# Reading a minibinder's interface with heme oxygenase

The target is heme oxygenase from Rhodospirillales: MTSRKDFIDALNDITLAFPDNQSARRILTGEFELSDYHGLLLSLFHTTYEGPSISALAASHLPDGYETARQALLRNAAQASAHWEWILDDLARTGFEGPDPRSTFPGTEAQAYVAYNYYVAIKAPVARLGVLSVIDAIATNFGANYSSRLFQCLSLRPEQTTFFYRRPDSSGPHEHLMDVLDTVPMTERDWQWTVNAARTAGTLYKAIYDAR

The starting binder has 75 residues: MKKRISKEELEEQLKEFKKEFKELDEKLERDLKEVADSEDPMAKFQVEGAYMFDVYIVSTKEQRAIKNYQKQLEE

Co-folded model of the target and the binder:
């Protein structure tokens, strides 16, 4: 029987596996260049830009009795609505001369992640909270440490890594979202979807970092 | 990549991780010494940040190895 415990185990598995990605390996070996940072930011622009819309869509598809989950998803949409601006600032402050990301298509990895997240929002909207918990855990654990290494590896400053540097405030966000899941009548099928979506979205998100 | 390993193989991996942690600690000491007289406020911050990331990476490898072995025993 799939339960909250299975989701926590999946979250831990994903979080422990995420740092084993190509961008992290290339930073450790000194092979990560500014152009790789720009490519990563372009991919993350698209996932970040679409996130609020995906959360709002999930909120609109929740059934009766899931009102606290709907409220949490709408808060997430509002809170994250301008995070893409940090990425534009980081690109500008590091000399990116490519086209405005708002006028581009996402690369394959980011497109797959975004498309899957839209699928989840419609098919299993409560699972969106599980995916957000994964992303928040990655931001808190991996992202904070990653930004510190970027300062050293590429001689960047905090104002050039705003997206990574500002995202991790605490470990609390994913725990808060878990508390929301405790307030709604999660069925076994809801937990099955939440675990599956977390693992799938986590894998697709990791692929963005593996492409650099 | 799922690979079944023996207890002895896990113990060997843990010894290698211990060596990696020690090497990182020694590198931190050298790097802090190198920047001790720097007037750049970012110099120490960058050294410590790099250490924290590198330790984090080795720690996640170690935790994963242990967790995978424990799951293998449950099968």
């Amino acid at each position: 029987m799939t339960s909250r415990k299975d989701f926590i185990d999946a979250l831990n598995d994903i979080t422990l596996a995420f740092p084993d990605n190509q961008s992290a390996r290339r930073i450790l070996t000194g092979e990560f260049e500014l152009s790789d940072y720009h490519g990563l930011l372009l991919s993350l622009f698209h996932t970040t830009y679409e996130g609020p819309s995906i959360s709002a869509l999930a909120a609109s598809h929740l059934p009766d009795g899931y009102e606290t989950a709907r409220q949490a998803l709408l808060r997430n949409a509002a809170q994250a609505s301008a995070h893409w601006e940090w990425i534009l600032d980081d690109l500008a402050r590091t000399g990116f001369e490519g086209p405005d990301p708002r006028s581009t298509f996402p690369g394959t990895e980011a497109q797959a992640y975004v498309a899957y997240n839209y699928y989840v929002a419609i098919k299993a909207p409560v699972a969106r909270l599980g995916v957000l918990s994964v992303i928040d855990a990655i931001a808190t654990n991996f992202g904070a440490n990653y930004s510190s290494r970027l300062f050293q590896c590429l001689s960047l400053r905090p104002e050039q890594t705003t997206f990574f540097y500002r995202r991790p405030d605490s470990s609390g966000p994913h725990e808060h979202l878990m508390d929301v899941l405790d307030t709604v009548p999660m069925t076994e099928r809801d937990w099955q979807w939440t675990v599956n979506a977390a693992r799938t979205a986590g894998t697709l998100y990791k692929a963005i970092y593996d492409a650099r | 990549m799922k690979k079944r390993i023996s207890k002895e193989e896990l113990e060997e991996q843990l010894k290698e991780f211990k060596k990696e942690f020690k090497e990182l600690d020694e590198k931190l000491e050298r790097d802090l010494k190198e920047v001790a007289d720097s007037e750049d406020p970012m110099a120490k911050f960058q050294v410590e940040g790099a250490y924290m990331f590198d330790v984090y990476i080795v720690s996640t490898k170690e935790q994963r190895a242990i967790k995978n072995y424990q799951k293998q025993l449950e099968e």

## The site

The binder lays its second helix across the target. At one end, binder F45 and Q46 meet target F151. In the middle, binder F53 sits among target A24, L28, N145, Y146 and R149, while binder Y56 lies against target P19, N141, F142 and N145. At the other end, the helix crosses target L16 and reaches an acidic patch, D9 and D13.

All structures and outcomes here are model predictions, untested by experiment. Every swap is in the binder, and each design is built on and compared with the template, the best design so far.

## Along the second helix

If F53A and R64A were made, would predicted binding suffer? Yes, severely. The model can no longer place the binder with confidence. Alanine gives up both the ring that fills the central hollow and the arginine's hydrogen bond to the backbone of target L16, and either loss could matter.

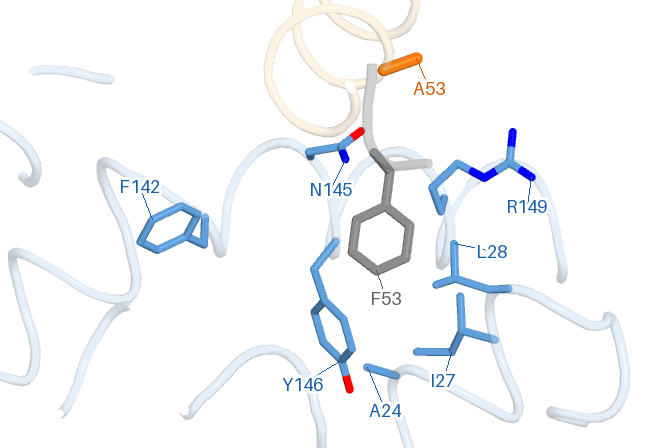
F53A beside target A24, L28, Y146 and R149, with the old side chain gray, the new one orange and target residues blue. Throughout, dashed lines are the polar contacts of just the one model drawn; the text counts only contacts that most of the models share.

Is a design with F45L, D54M, Q63A and K67L predicted to be better, worse or the same? Much worse, with no reliable pose. Binder D54 pairs with target R149, and binder K67 with target D9 and D13. Greasy replacements cannot form those salt bridges, which may be part of the cost.

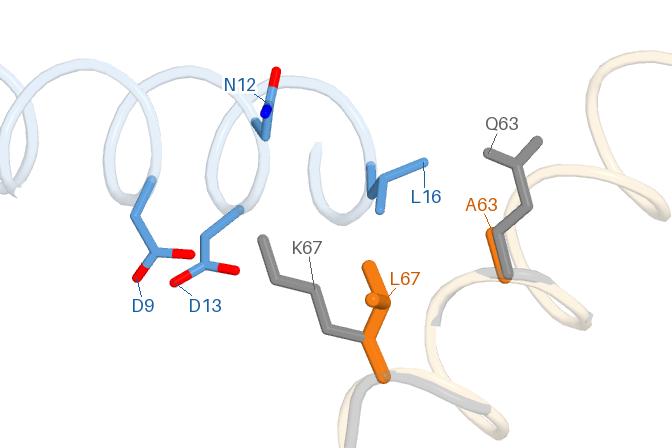
K67L and Q63A, laid onto the earlier pose, near target D9, N12, D13 and L16.

What is your estimate: do F45T and Y56H strengthen, weaken or preserve binding? They weaken it greatly, by the model's estimate, and the placement becomes uncertain. Both side chains shrink, probably leaving less surface to cover target F151 and the patch around target P19 and F142.

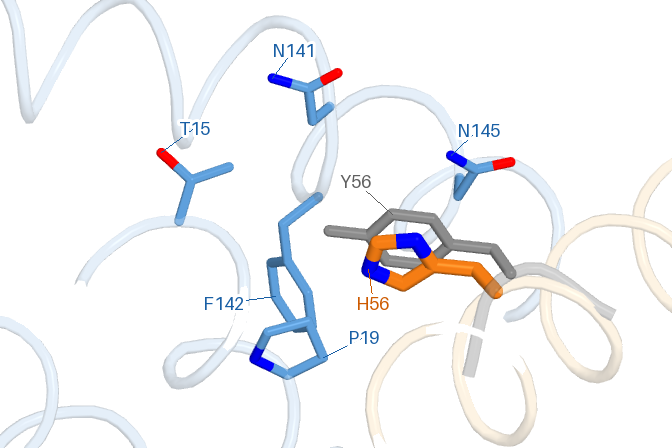
Y56H, laid onto the earlier pose, near target P19, N141, F142 and N145.

Do F45Y, F53L, R64M and K67M leave binding intact? No, they are predicted to impair it badly. Without a trustworthy pose we can only infer why: leucine lacks phenylalanine's broad face, and methionines cannot make the polar links to target L16, D9 and D13.

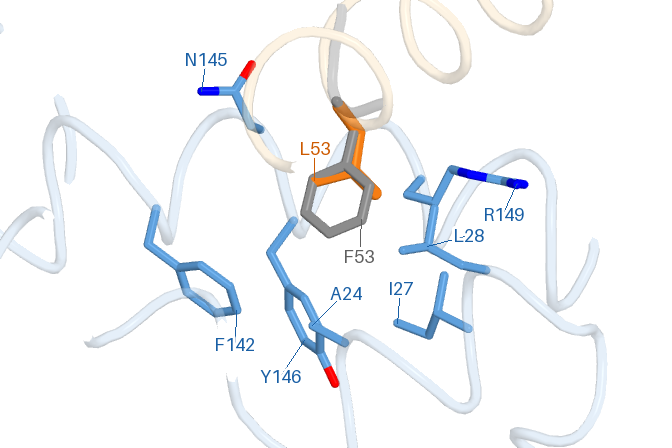
F53L, laid onto the earlier pose, among target A24, L28, Y146 and R149.

## Around target F151 and beyond

Would binding suffer with Q46T and R64H? Yes, the prediction falls steeply, and no dependable pose emerges. The shorter side chains may struggle to reach target F151 and Q152 at one end and the backbone of target L16 at the other.

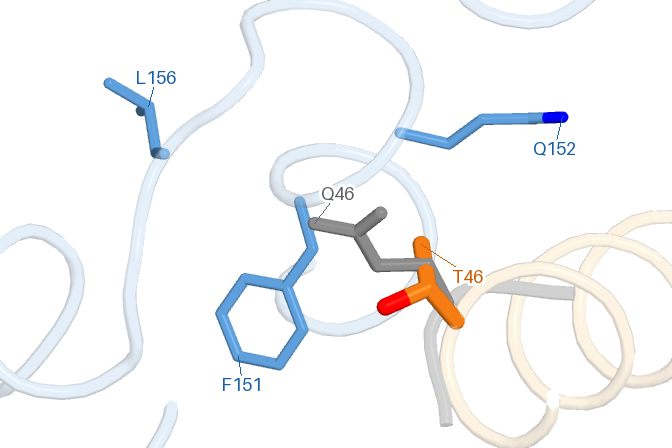
Q46T beside target F151, Q152 and L156.

How does a design with Q46R and K67W compare: better, worse or the same? Far better, in the prediction. Like the glutamine, binder R46 rests against target F151 and Q152, but it also hydrogen-bonds to the backbone of target F151, S155 and L156. Arginine suits such a spot, where a helix runs into a loop and can expose carbonyl oxygens.

Binder W67 trades the lysine's salt bridges for a broad contact with target D9, N12 and L16, plus a hydrogen bond to target D13. Elsewhere, binder F45 gains target P158 and binder E74 pairs with target K5, while binder R64 loses its backbone bond and binder K71 its bridge to target D13. We cannot divide the credit between the swaps, and both enter the template.

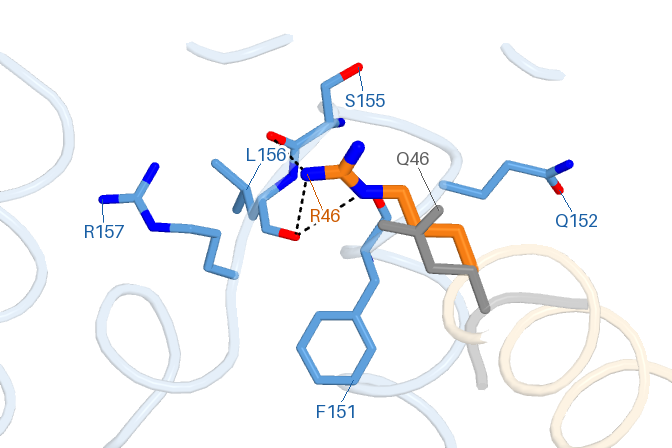
Q46R beside target F151, Q152, S155, L156 and R157.

Do R46E and Y56M strengthen, weaken or preserve binding? They weaken it sharply, by this estimate. Glutamate finds a salt bridge with target R157 but cannot donate the arginine's hydrogen bonds. Methionine still touches target F142 and N145, yet loses target P19, N141 and the tyrosine's bond to the F142 backbone. The new charge pair evidently cannot cover the combined losses.

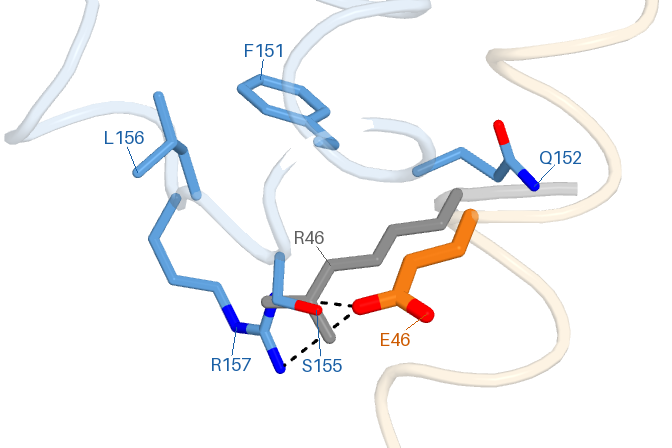
R46E beside target F151, Q152, S155, L156 and R157.

Does binding survive F45Y, M52L, D54P and Q63N intact? No, it is expected to fall a long way, and the model finds no convincing pose. Proline is a natural suspect, since it disrupts a helix and removes the salt bridge to target R149, though the other swaps may contribute.

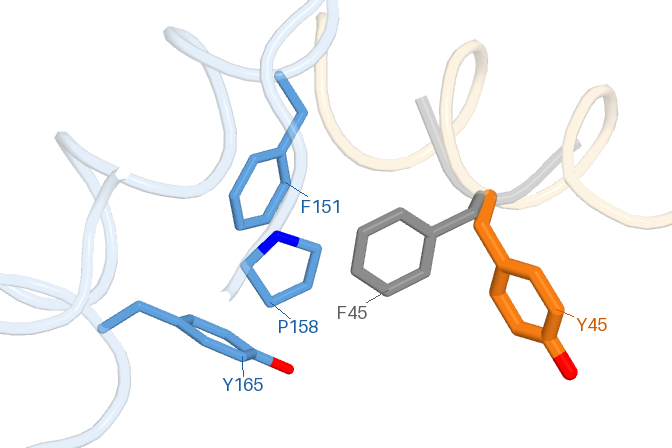
F45Y, laid onto the earlier pose, near target F151, P158 and Y165.

If we made R46F, M52T, T60F and R64K, would binding suffer? Yes, heavily, says the model. Binder F46 keeps touching target F151, Q152 and S155 but makes no backbone hydrogen bonds. Binder K64 loses the arginine's current links to target A17 and D20, while binder F60 adds contact with target N141. Added aromatic bulk seems a poor exchange for those polar bonds.

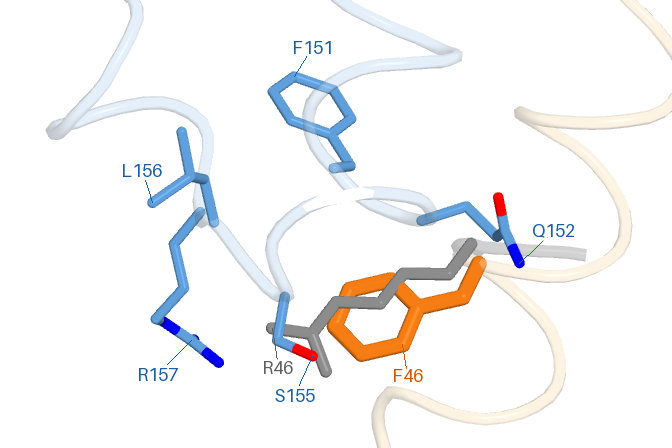
R46F beside target F151, Q152, S155, L156 and R157.

Is the design with F45D, R46L, Y56R and E74R better, worse or the same? Far worse, as computed. Aspartate lets go of the nonpolar target F151 and P158, and leucine holds only F151. Binder R56 hydrogen-bonds to target N141 but gives up P19 and N145. Binder R74 pairs with target D9, at the price of facing the like-charged target K5.

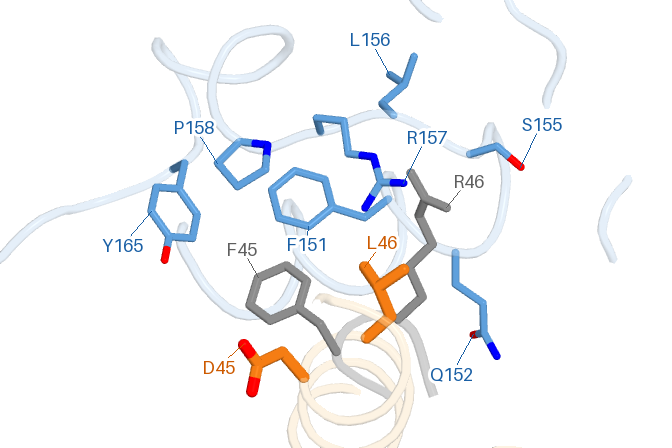
R46L and F45D near target F151, Q152, S155 and P158.

## The central hollow and the acidic patch

Would you expect F53W and W67V to strengthen, weaken or preserve binding? The estimate is a large weakening, with no settled pose. Tryptophan may crowd the central hollow, while valine offers neither a broad face for target L16 nor a hydrogen bond for target D13.

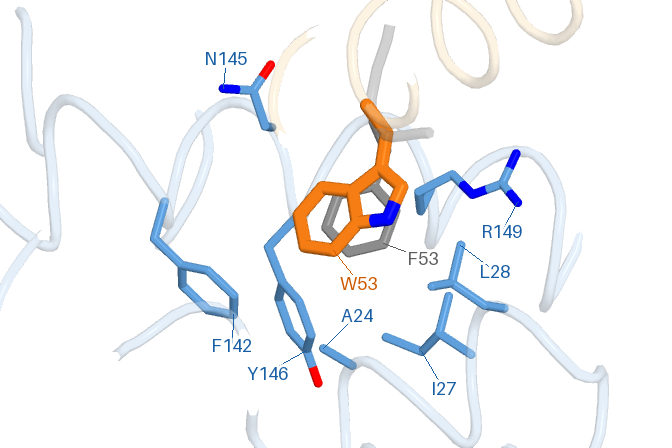
F53W among target A24, I27, L28, Y146 and R149.

Do Y56T and W67Q leave binding intact? No, the model predicts serious damage and cannot position the binder reliably. Both replacements can hydrogen-bond, but neither has a flat ring, which suggests that polarity alone is not enough at one or both sites.

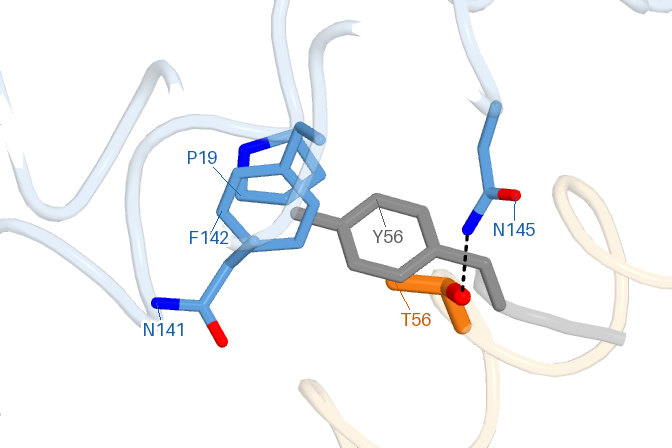
Y56T beside target P19, N141, F142 and N145.

If Y56H and I57L were made, would binding suffer? Yes, a large drop is predicted. Histidine bonds to target N141 and N145 but loses the tyrosine's hold on P19 and F142. Leucine keeps target L28 and picks up P19. The lost bond to the F142 backbone is a plausible cause, though these modest shifts do not fully explain so large a drop.

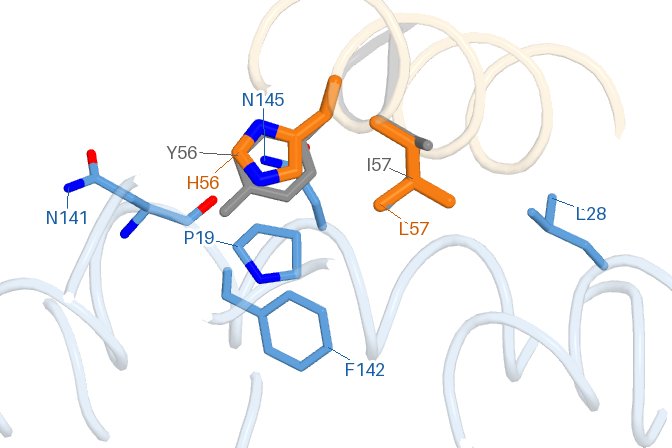
Y56H and I57L near target P19, L28, N141, F142 and N145.

With F53W and W67R, is the design better, worse or the same? Much worse, by prediction. Binder W53 stays in the hollow, exchanging target I27 for F142, but binder D54 loses target R149 and binder I57 loses target L28, as if the larger ring displaced its neighbors. Binder R67 forms salt bridges with target D9 and D13 yet leaves L16. Matching the patch's charge does not rescue this pair.

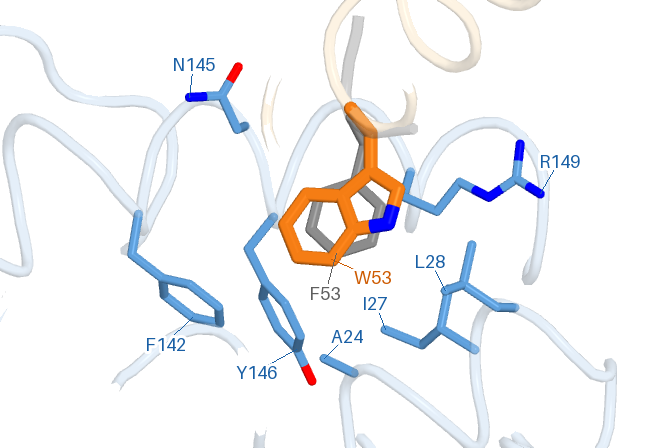
F53W among target A24, I27, L28, F142 and R149.

Do Y56I, Q63L, W67N and K71Y strengthen, weaken or preserve binding? They weaken it greatly, by this estimate, leaving the pose unresolved. The rings at 56 and 67 disappear along with binder K71's salt bridge to target D9, so we cannot single out a cause.

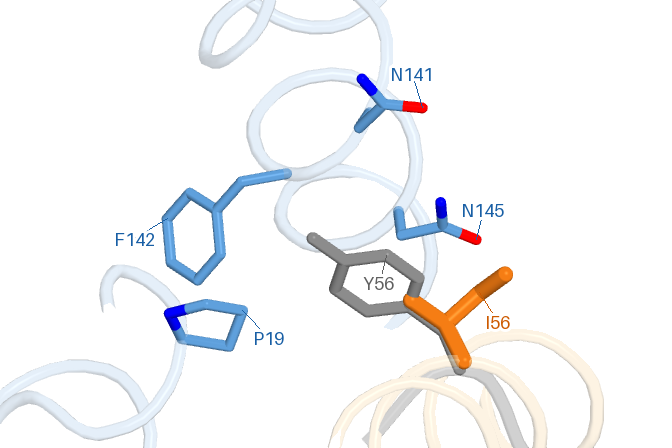
Y56I, laid onto the earlier pose, near target P19, N141, F142 and N145.

## The N-terminal loop and the helix flanks

Do K2R, K3E, M52R and Q63K leave binding intact? Yes, and they are predicted to improve it. Where the lysine had no lasting contact, binder R2 reaches from the loop to pair with target D13, despite the nearby positive target R199. Binder R52 hydrogen-bonds to target N145, which the methionine only grazed, and binder F53 gains target F142.

Binder E3 makes no lasting contact, and binder K63 only brushes target L16, which the glutamine rested against. The new polar links are the likeliest source of the gain, although no swap is tested alone. All four join the template.

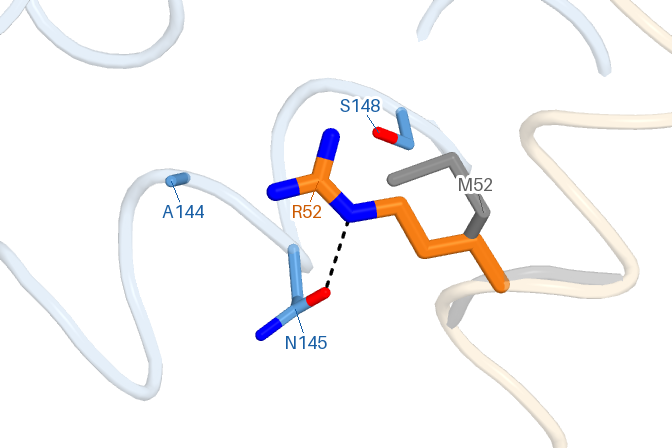
M52R beside target A144, N145 and S148.

Would F45M, G49A, R52A and F53L make binding suffer? Yes, and greatly, in the model. Leucine keeps target L28, N145 and R149 but leaves A24, I27, F142 and Y146. Methionine slips off target F151 and P158, and the bond from position 52 vanishes. Binder A49 gains firmer contact with target S148, but binder R46 loses part of its grip, so the interface appears to loosen broadly.

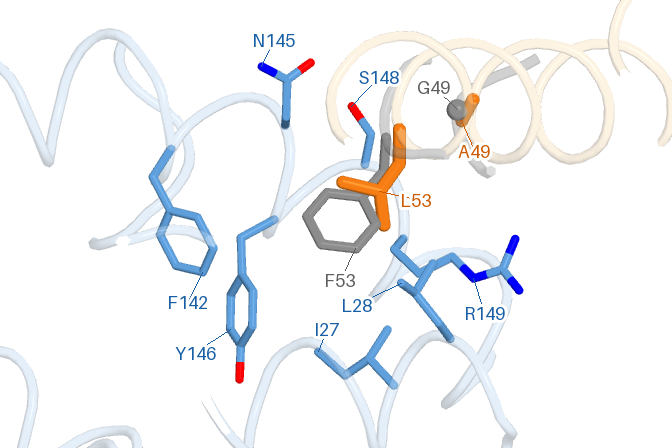
F53L and G49A near target I27, L28, F142, Y146 and S148.

Is a design with F45V, I57M, R64I and E74N better, worse or the same? The prediction is far worse. Methionine adds target P19, but valine loses target P158. Isoleucine and asparagine give up the salt bridges to target D20 and K5, and binder R2 parts from target D13. Those lost charge pairs probably contribute.

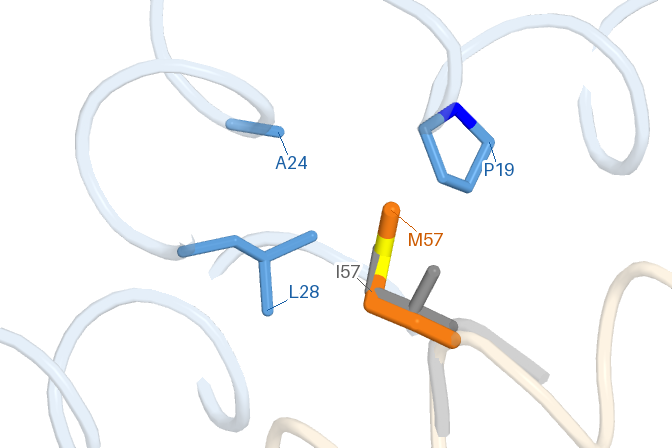
I57M beside target P19, A24 and L28.

## What this target wants

The best design carries K2R, K3E, Q46R, M52R, Q63K and K67W. It has a confidently modelled interface and is predicted to bind far better than the start: MRERISKEELEEQLKEFKKEFKELDEKLERDLKEVADSEDPMAKFRVEGAYRFDVYIVSTKEKRAIWNYQKQLEE

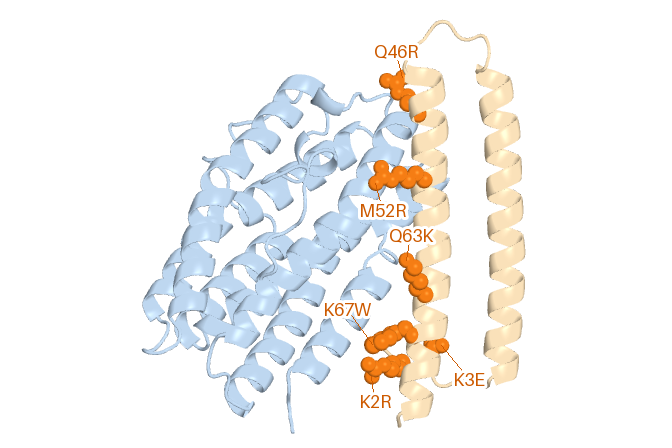
The final complex, with the target pale blue, the binder pale orange and side chains that differ from the start as orange spheres.

Because the swaps always come in groups, each preference is an inference. The predictions favor a row of binder aromatics: F45 against target F151 and P158, F53 in the central hollow, Y56 bonded to the backbone of target F142, and W67 spanning target L16 and the acidic patch. They also favor arginine at 46, donating hydrogen bonds to the backbone of target F151, S155 and L156.

Around these, they favor complementary polar partners: binder R2 with target D13, R52 with target N145, D54 with target R149, R64 with target D20, K71 with target D9 and E74 with target K5.

They disfavor shrinking the aromatics, enlarging F53 to tryptophan, putting proline in the helix, and giving up backbone hydrogen bonds for a salt bridge or extra bulk.